Fitting a nanobody to a Salmonella AMP-binding protein

The surface this nanobody covers on its target, an AMP-binding protein from Salmonella enterica, is built from helices, a short strand and an acidic loop. Leucine, methionine and alanine provide nonpolar patches among charged and polar side chains. All structures and binding verdicts here are computed predictions, with no experiment behind them.

Target sequence: MKINNIVDFPAAMTLVSLFEEQVRKTPDEVALVSDEMTLTLQELNTLANRLSEPLREHGVTAGSVVGLCMQRSAMAIATLLSILKSGAAYLPISTEAPAERRAFMLRDSQAILVVADDAQLVHFATTDVMVLSGKALAAAAQTAVDTRPSSCDVFRCGVGSLYLWIDRATKRRAR

Starting binder: QVQLQESGGGLVQPGGSLRLSCAASGTPISNIYLGWYRQAPGKERELVASIFFDGNTDYAESVEGRFTISRDNVKNTLYLQMNSLKPEDTAMYYCRDNILESWGQGTQVTVSS

Predicted structure:
């Protein structure tokens, strides 16, 4: 993936900040529709906040890099947001990527953790990077207290791409 | 690990009422995004009602105004109060953890004169 010329966003306008501002403005707007669930912006924000607690317990902090190897789903988007809310950058890893490409990406990024679908866990078993299934993360969040808001206001990773996702989600058909 | 156990199904006349229960164990019910689903003979399973972590509820158009989803955090139990029942409400009703995609065993509701 080619990174375009640097787009200088103000520090207060991180992707998480833009998302949280939209949640505040239109909390009841539908953010995601999938076969499994329909979530409003407020509901997606709540889910992402809950997922950020077990990430922190696994050592994710501001400046960390977390790999994300999940098929497109409501949970993949919520997990992506939880990584950003922890102050970390996400590293998208295609579920179809060859082993050597995965290994290079992990070394180059210095990722400390990968969150992956259950079917992808075997691909990370021989790496020195901790891997966590998305469902294990969600199960751990079920025992967590929903009180930890994100404070990511200096990270710029993924701003353009997630903004487009949010814009498409809020314009789903009649919306 | 959450376990879900439905109960309260049965035979009822049109216009009657029934309350379904789903006992959750393993974690506080307020930490689970739960829903009621149903499957009529020959049809696909469909969402009936859901309740998010914060208590926000959502209903299928076909049951809105007649059914009420609720939960009791002390008893750790999800409920579906079904009023003004119609023959087309006849189905197997399931409780589901929407995030972990785990289902209860189901309870049969039959509305027949």
């Amino acid at each position: 993936m080619k990174i375009n010329n640097i787009v200088d966003f103000p520090a207060a306008m991180t992707l998480v900040s833009l998302f949280e501002e939209q949640v505040r403005k239109t909390p009841d707007e539908v953010a995601l529709v999938s076969d499994e669930m329909t979530l409003t912006l407020q509901e997606l924000n709540t889910l992402a906040n809950r997922l950020s607690e077990p990430l922190r317990e696994h050592g994710v902090t501001a400046g960390s890099v977390v790999g994300l190897c999940m098929q497109r789903s409501a949970m993949a988007i919520a997990t992506l947001l939880s990584i950003l809310k922890s102050g970390a950058a996400y590293l998208p890893i295609s579920t179809e990527a060859p082993a050597e490409r995965r290994a290079f990406m992990l070394r180059d990024s210095q990722a400390i953790l990968v969150v992956a679908d259950d079917a992808q866990l075997v691909h990370f078993a021989t790496t020195d990077v901790m891997v966590l299934s998305g469902k294990a993360l969600a199960a751990a969040a079920q025992t967590a207290v929903d009180t930890r808001p994100s404070s990511c206001d200096v990270f710029r990773c993924g701003v353009g791409s997630l903004y487009l996702w949010i814009d498409r989600a809020t314009k789903r058909r009649a919306r | 690990q959450v376990q879900l156990q439905e109960s309260g199904g049965g035979l009822v006349q049109p216009g009657g009422s029934l309350r379904l229960s789903c006992a959750a164990s393993g974690t506080p019910i307020s930490n689970i995004y739960l829903g009621w689903y149903r499957q009529a003979p020959g049809k696909e399973r469909e969402l009936v009602a859901s309740i998010f972590f914060d208590g926000n509820t959502d209903y299928a158009e076909s049951v809105e105004g007649r059914f009420t989803i609720s939960r009791d955090n002390v008893k750790n139990t999800l409920y579906l109060q079904m009023n003004s029942l119609k023959p087309e409400d006849t189905a197997m009703y399931y409780c589901r953890d929407n995030i972990l995609e785990s289902w209860g065993q189901g309870t049969q509701v039959t509305v027949s004169s």

Residues are numbered sequentially along each chain, not by an antibody scheme, and CDR1, CDR2 and CDR3 are the binder's recognition loops. Each round makes replacements in the best design so far and is judged against it.

Round 1 tries Leu100Trp, which is predicted to render the binder much less sticky toward the target. In CDR3, Leu100 rests against the target's helical residues Ala138, Ala139 and Gln142. With tryptophan, the binder has no reliable placement. Alanines let a partner come close to the helix backbone, which may leave little room for a rigid double ring. Leucine stays.

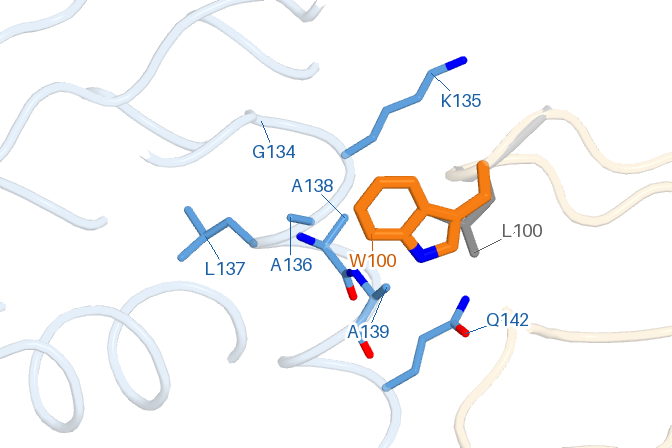
Leu100Trp overlaid on the earlier pose, with the old side chain gray, the new one orange and target residues, including Ala138, Ala139 and Gln142, blue. In every panel, a dashed line is a polar contact in that particular model; the text goes by what most predictions agree on, which may be fewer bonds.

Looking at Asn31Glu in round 2, the predicted binding verdict is unfavorable. Asn31, in CDR1, hydrogen-bonds to the target's Arg50 and to the backbone of Gln142, and also leans on that glutamine. A negative charge near arginine sounds attractive, but the variant's position is uncertain. Glutamate is longer and lacks the amide's hydrogen-bond donor, either of which could matter. Asparagine is kept.

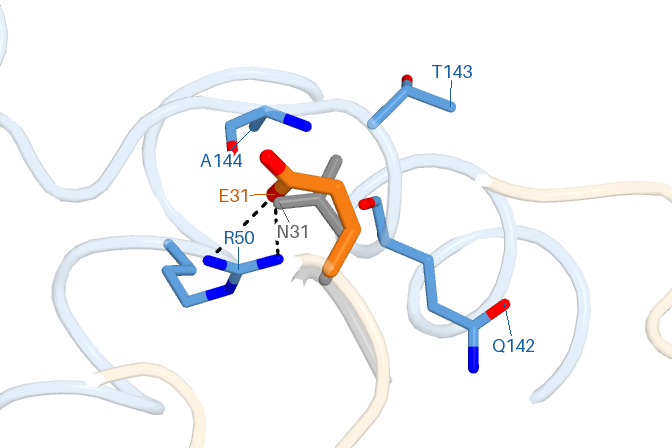
Asn31Glu beside the target's Arg50 and Gln142.

Should round 3's Phe53Leu be adopted, the target is expected to be held far more weakly. Phe53, in CDR2, lies against the target's Arg50, and an aromatic face suits arginine's flat, charged end. Leucine is nonpolar too but offers no such face, which may be why no convincing complex emerges. The replacement is dropped.

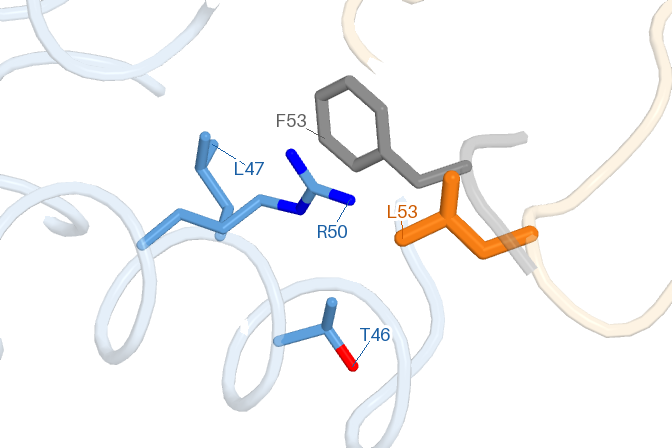
Phe53Leu overlaid on the earlier pose, near the target's Thr46, Leu47 and Arg50.

In round 4, Thr27Lys + Asp97Glu is computed to be strongly unfavorable for binding. Both original residues hydrogen-bond to the target's Gln142, with Thr27 of CDR1 reaching its backbone and Asp97 approaching from CDR3. Longer side chains might overshoot this partner, but the variant cannot be placed with confidence, and neither replacement can be singled out. Both are discarded.

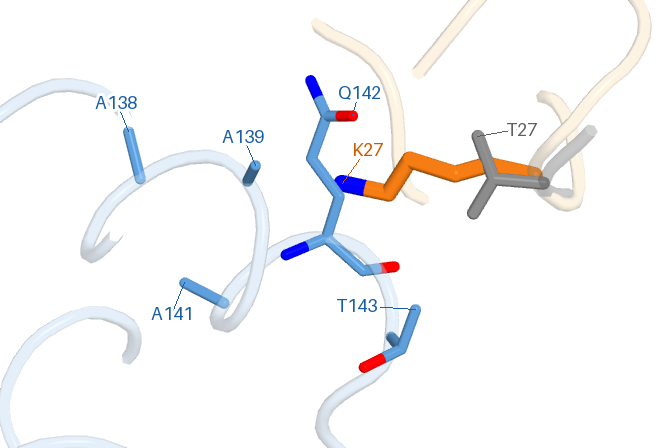
Thr27Lys overlaid on the earlier pose, near the target's Ala141, Gln142 and Thr143.

Per the model, round 5's Thr27Ser + Leu100Met probably leaves affinity about the same. Ser27 touches the target's Gln142 without threonine's hydrogen bond to the backbone. Met100 keeps the contact with the target's Ala139 and trades Ala138 and Gln142 for Lys135. A flexible nonpolar chain seems able to adapt to this helix, but the pair brings no clear gain and is not carried forward.

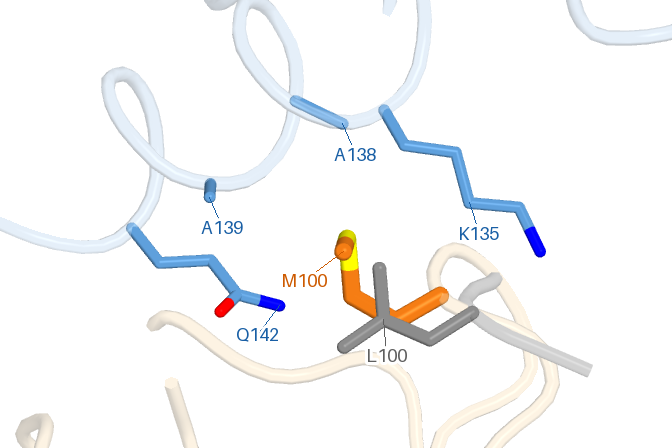
Leu100Met with the target's Lys135, Ala138, Ala139 and Gln142.

Round 6 brings Leu100Phe, which makes the modelled binder far less sticky toward the target. Leucine's fit against the target's Ala138, Ala139 and Gln142 gives way to an unresolved arrangement. Taken with tryptophan and methionine, this suggests that the site tolerates aliphatic chains better than broad rings. Leu100 remains.

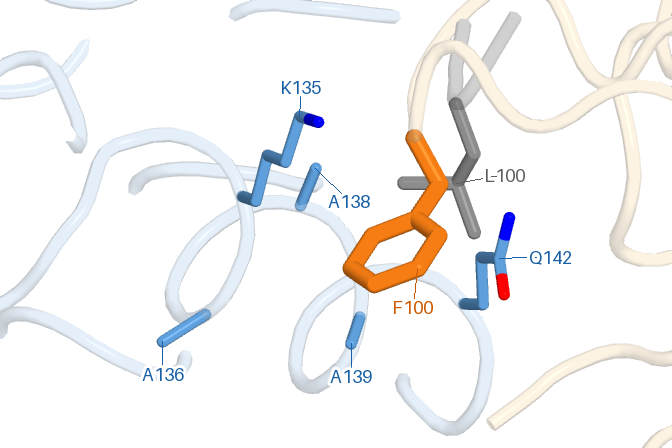
Leu100Phe near the target's Lys135, Ala138, Ala139 and Gln142.

For Asn31Thr in round 7, the computed verdict is unfavorable. Asparagine's hydrogen bonds to the target's Arg50 and Gln142 cannot be traced in the variant, whose placement is unreliable. Threonine is neutral, so the charge introduced in round 2 cannot explain both results. The reach and geometry of asparagine's amide are a likelier common factor, and it is retained.

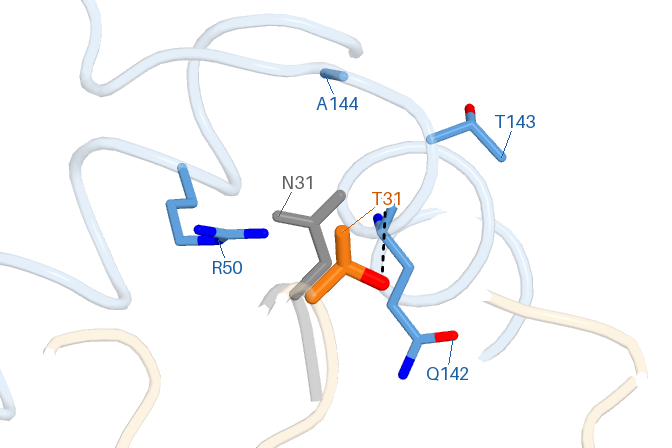
Asn31Thr with the target's Arg50, Gln142, Thr143 and Ala144.

With Tyr33Trp + Glu101Thr in round 8, the target is predicted to be held much more weakly. Tyr33 of CDR1 sits against Met37 on the target's strand, while Glu101 of CDR3 forms a salt bridge with the target's Lys135. The variant finds no dependable way to dock. The larger ring, the missing charge or both could be responsible, and the pair is set aside.

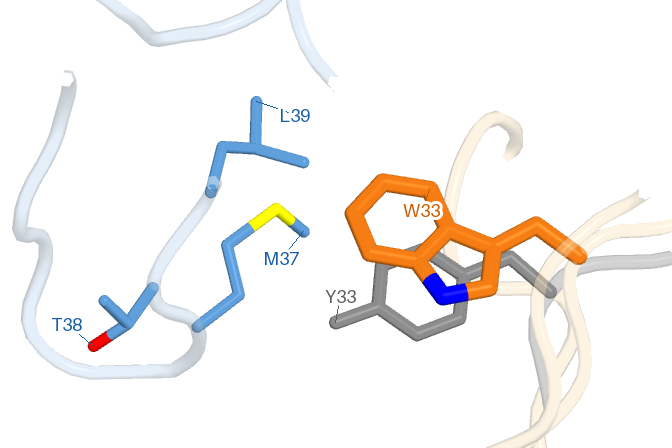
Tyr33Trp beside the target's Met37, Thr38 and Leu39.

Round 9's Phe52Ile + Glu101Arg is modelled as highly unfavorable for binding. Phe52, in CDR2, spans the target's Leu39, Glu43 and Thr46, where strand meets helix. Isoleucine may cover that patch poorly, and arginine at 101 would bring a positive charge toward the target's Lys135. With no trustworthy complex and the changes made together, both explanations remain guesses. Neither replacement is kept.

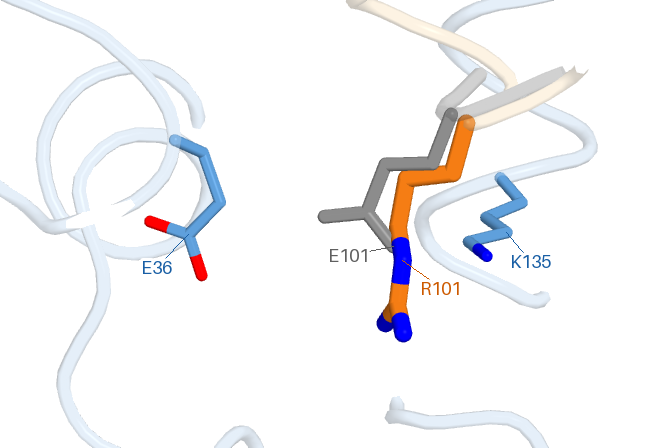
Glu101Arg overlaid on the earlier pose, with the target's Glu36 and Lys135.

According to the model, Phe52Tyr + Phe53Ser in round 10 probably lowers affinity sharply. Tyrosine adds a hydroxyl to the ring facing the target's Leu39, Glu43 and Thr46, and serine removes the ring facing Arg50. The new contacts cannot be established. Losing the ring at 53 echoes round 3, though the hydroxyl may also contribute. Both phenylalanines stay.

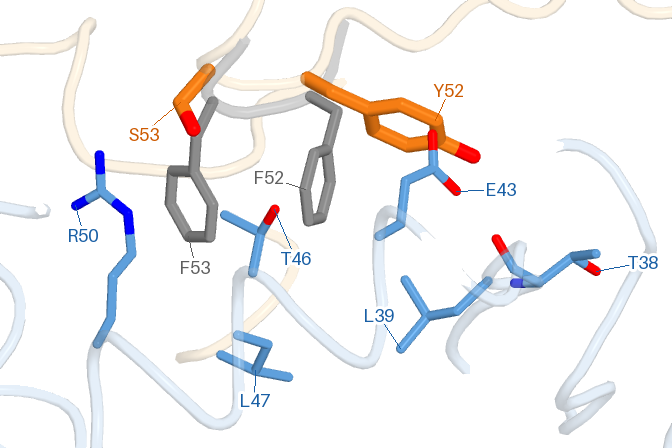
Phe52Tyr + Phe53Ser overlaid on the earlier pose, near the target's Leu39, Glu43, Thr46 and Arg50.

In round 11, Tyr33Phe + Asp58His is predicted to render the binder stickier toward the target. Without the hydroxyl, Phe33 nestles against the target's Leu39 as well as Met37, both nonpolar. In CDR2, Asp58 has no lasting contact, whereas His58 meets the target's Thr38 and Glu43 and hydrogen-bonds to the latter. Histidine plausibly suits a glutamate better than another acid does, though the credit cannot be divided between the replacements.

Elsewhere, the binder's framework residue Tyr37 gains a hydrogen bond to the backbone of the target's Glu36, Ile99 reaches the target's Ala138, and Asn31 eases away from the target's Gln142. This variant becomes the best design so far.

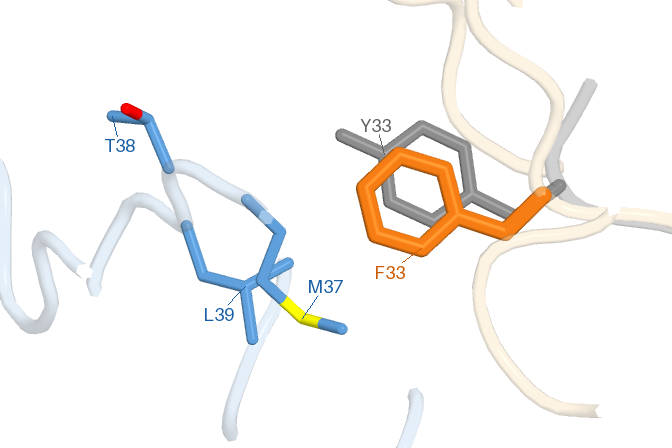
Tyr33Phe with the target's Met37, Thr38 and Leu39.

Looking at Asn31Gln + Ile99Arg in round 12, the predicted verdict is strongly unfavorable. Asn31 now only grazes the target's Arg50 and Gln142, while Ile99, in CDR3, occupies a nonpolar patch formed by the target's Leu47, Met75 and Ala138. The variant has no well-defined position. Burying arginine's charge there would probably be costly, but the longer amide at 31 may hurt too. Both are dropped.

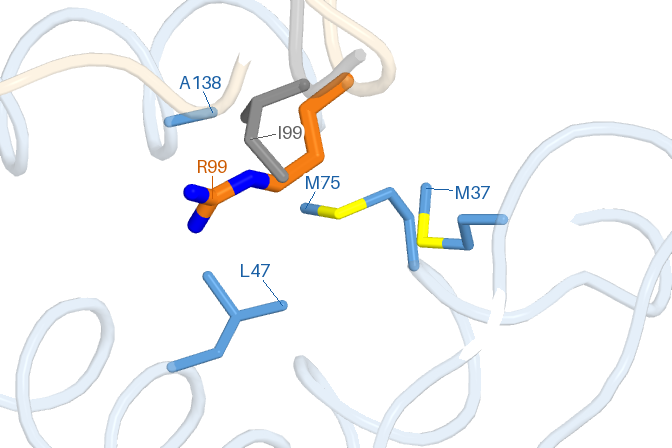
Ile99Arg overlaid on the earlier pose, among the target's Met37, Leu47, Met75 and Ala138.

Should round 13's Ile99Leu be adopted, the target is expected to be held more tightly. Leucine keeps the target's Leu47 and Ala138 but lets go of Met75. Its neighbor Leu100 shifts from the target's Gln142 to Lys135, and Asn31 settles back against Gln142. Since position 99 itself gains no partner, its contacts alone do not explain the result; moving the side chain's branch point may help the loop seat itself. Leu99 joins Phe33 and His58 in the best design so far.

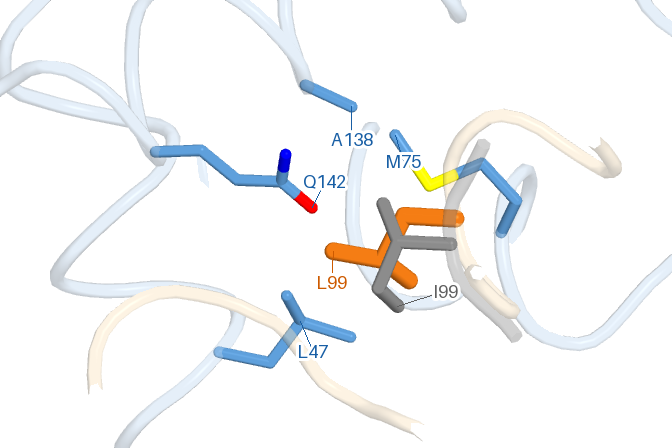
Ile99Leu with the target's Leu47, Met75, Ala138 and Gln142.

Phe53Gln, in round 14, is computed to be very unfavorable for binding. Phe53 by now lies against the target's Leu47 as well as Arg50, and with glutamine the binder's placement becomes doubtful. Neither nonpolar leucine nor polar glutamine stands in for it, which points to the aromatic ring as the useful feature. Phe53 is retained.

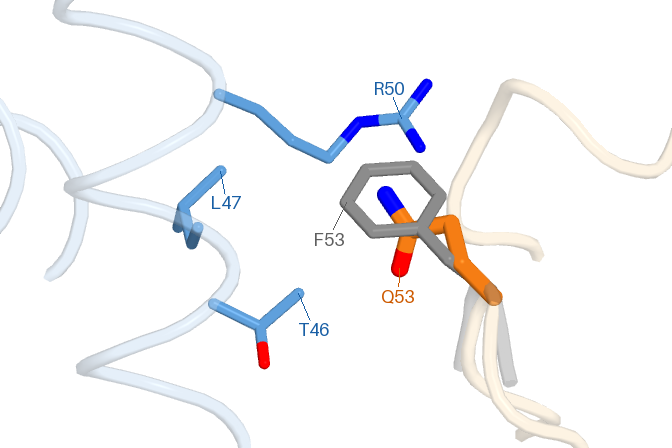
Phe53Gln overlaid on the earlier pose, beside the target's Thr46, Leu47 and Arg50.

Round 15 applies Leu100Phe to the updated binder, and per the model it probably lowers affinity a great deal. The ring touches the same target residues as leucine: Lys135, Ala138 and Ala139. However, the binder's Glu101 loses its packing and salt bridge with Lys135, and its Arg96 no longer rests against the target's Glu36. The ring seems to fit at the expense of the surrounding loop, showing why a residue's neighbors deserve inspection too. Leucine stays.

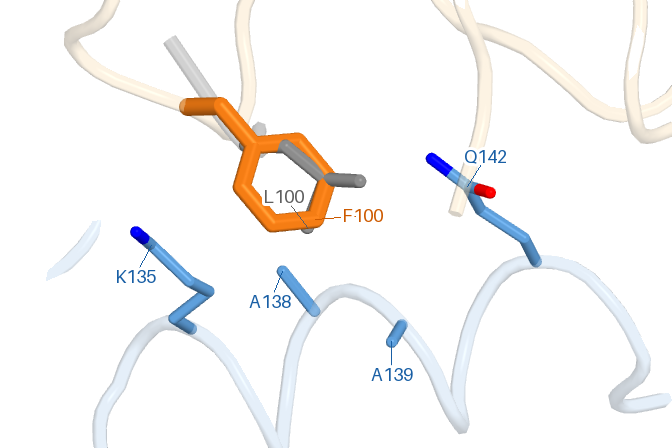
Leu100Phe against the target's Lys135, Ala138, Ala139 and Gln142.

In round 16, Asp97Val + Leu99Val leaves the modelled binder far less sticky toward the target. Asp97 only brushes the target's Gln142, while Leu99 contacts its Leu47 and Ala138. No credible arrangement is found for the variant. Valine may be too short at 99, or may alter the loop's shape at 97, and these effects cannot be separated. Neither replacement is carried forward.

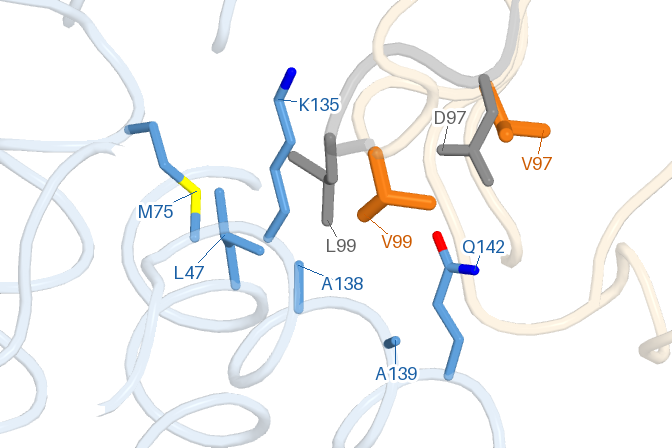
Asp97Val + Leu99Val overlaid on the earlier pose, near the target's Leu47, Met75, Ala138 and Gln142.

The best design overall comes from round 13 and carries Tyr33Phe + Asp58His + Ile99Leu. It is predicted to be far better than the start, with moderate confidence in its modelled interface.

Final binder: QVQLQESGGGLVQPGGSLRLSCAASGTPISNIFLGWYRQAPGKERELVASIFFDGNTHYAESVEGRFTISRDNVKNTLYLQMNSLKPEDTAMYYCRDNLLESWGQGTQVTVSS

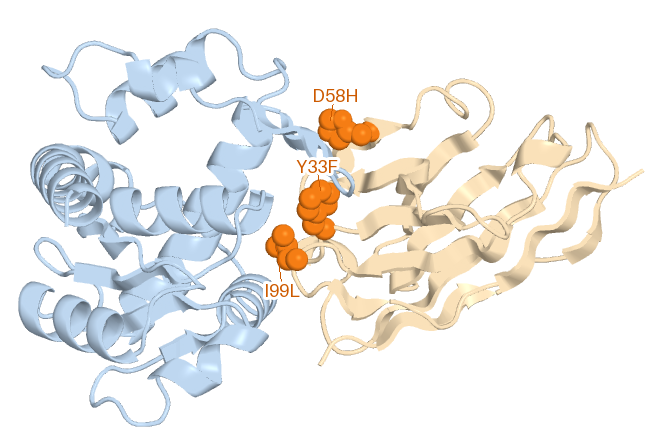
The whole final complex, with the target pale blue, the binder pale orange and the side chains of Phe33, His58 and Leu99 as orange spheres.

For this target, the predictions favor aromatic rings in CDR1 and CDR2 and aliphatic side chains in CDR3. Phe33 covers the target's Met37 and Leu39, Phe52 its Leu39, Glu43 and Thr46, and Phe53 its Leu47 and Arg50. The case for a ring is clearest at 53, since 33 and 52 change only in pairs. Leucine is preferred at 99, facing the target's Leu47 and Ala138, and suits 100, along Lys135, Ala138 and Ala139, where methionine also appears tolerable.

Around these, the predictions favor matched polar partners: Asn31 for the backbone of the target's Gln142, Asn56 and His58 for its Glu43, Tyr37 and Arg96 for its Glu36, and Glu101 for its Lys135. Apart from Asn31, these rest on modelled contacts or paired replacements. The match is imperfect, as the binder's Asp54 lies near the target's like-charged Glu43, and Glu101 near its Glu36. The predictions argue against rings at 100, losing the ring at 53 and exchanging the asparagine at 31. More tentatively, they discourage a charged or shorter side chain at 99 and giving up the negative charge at 101.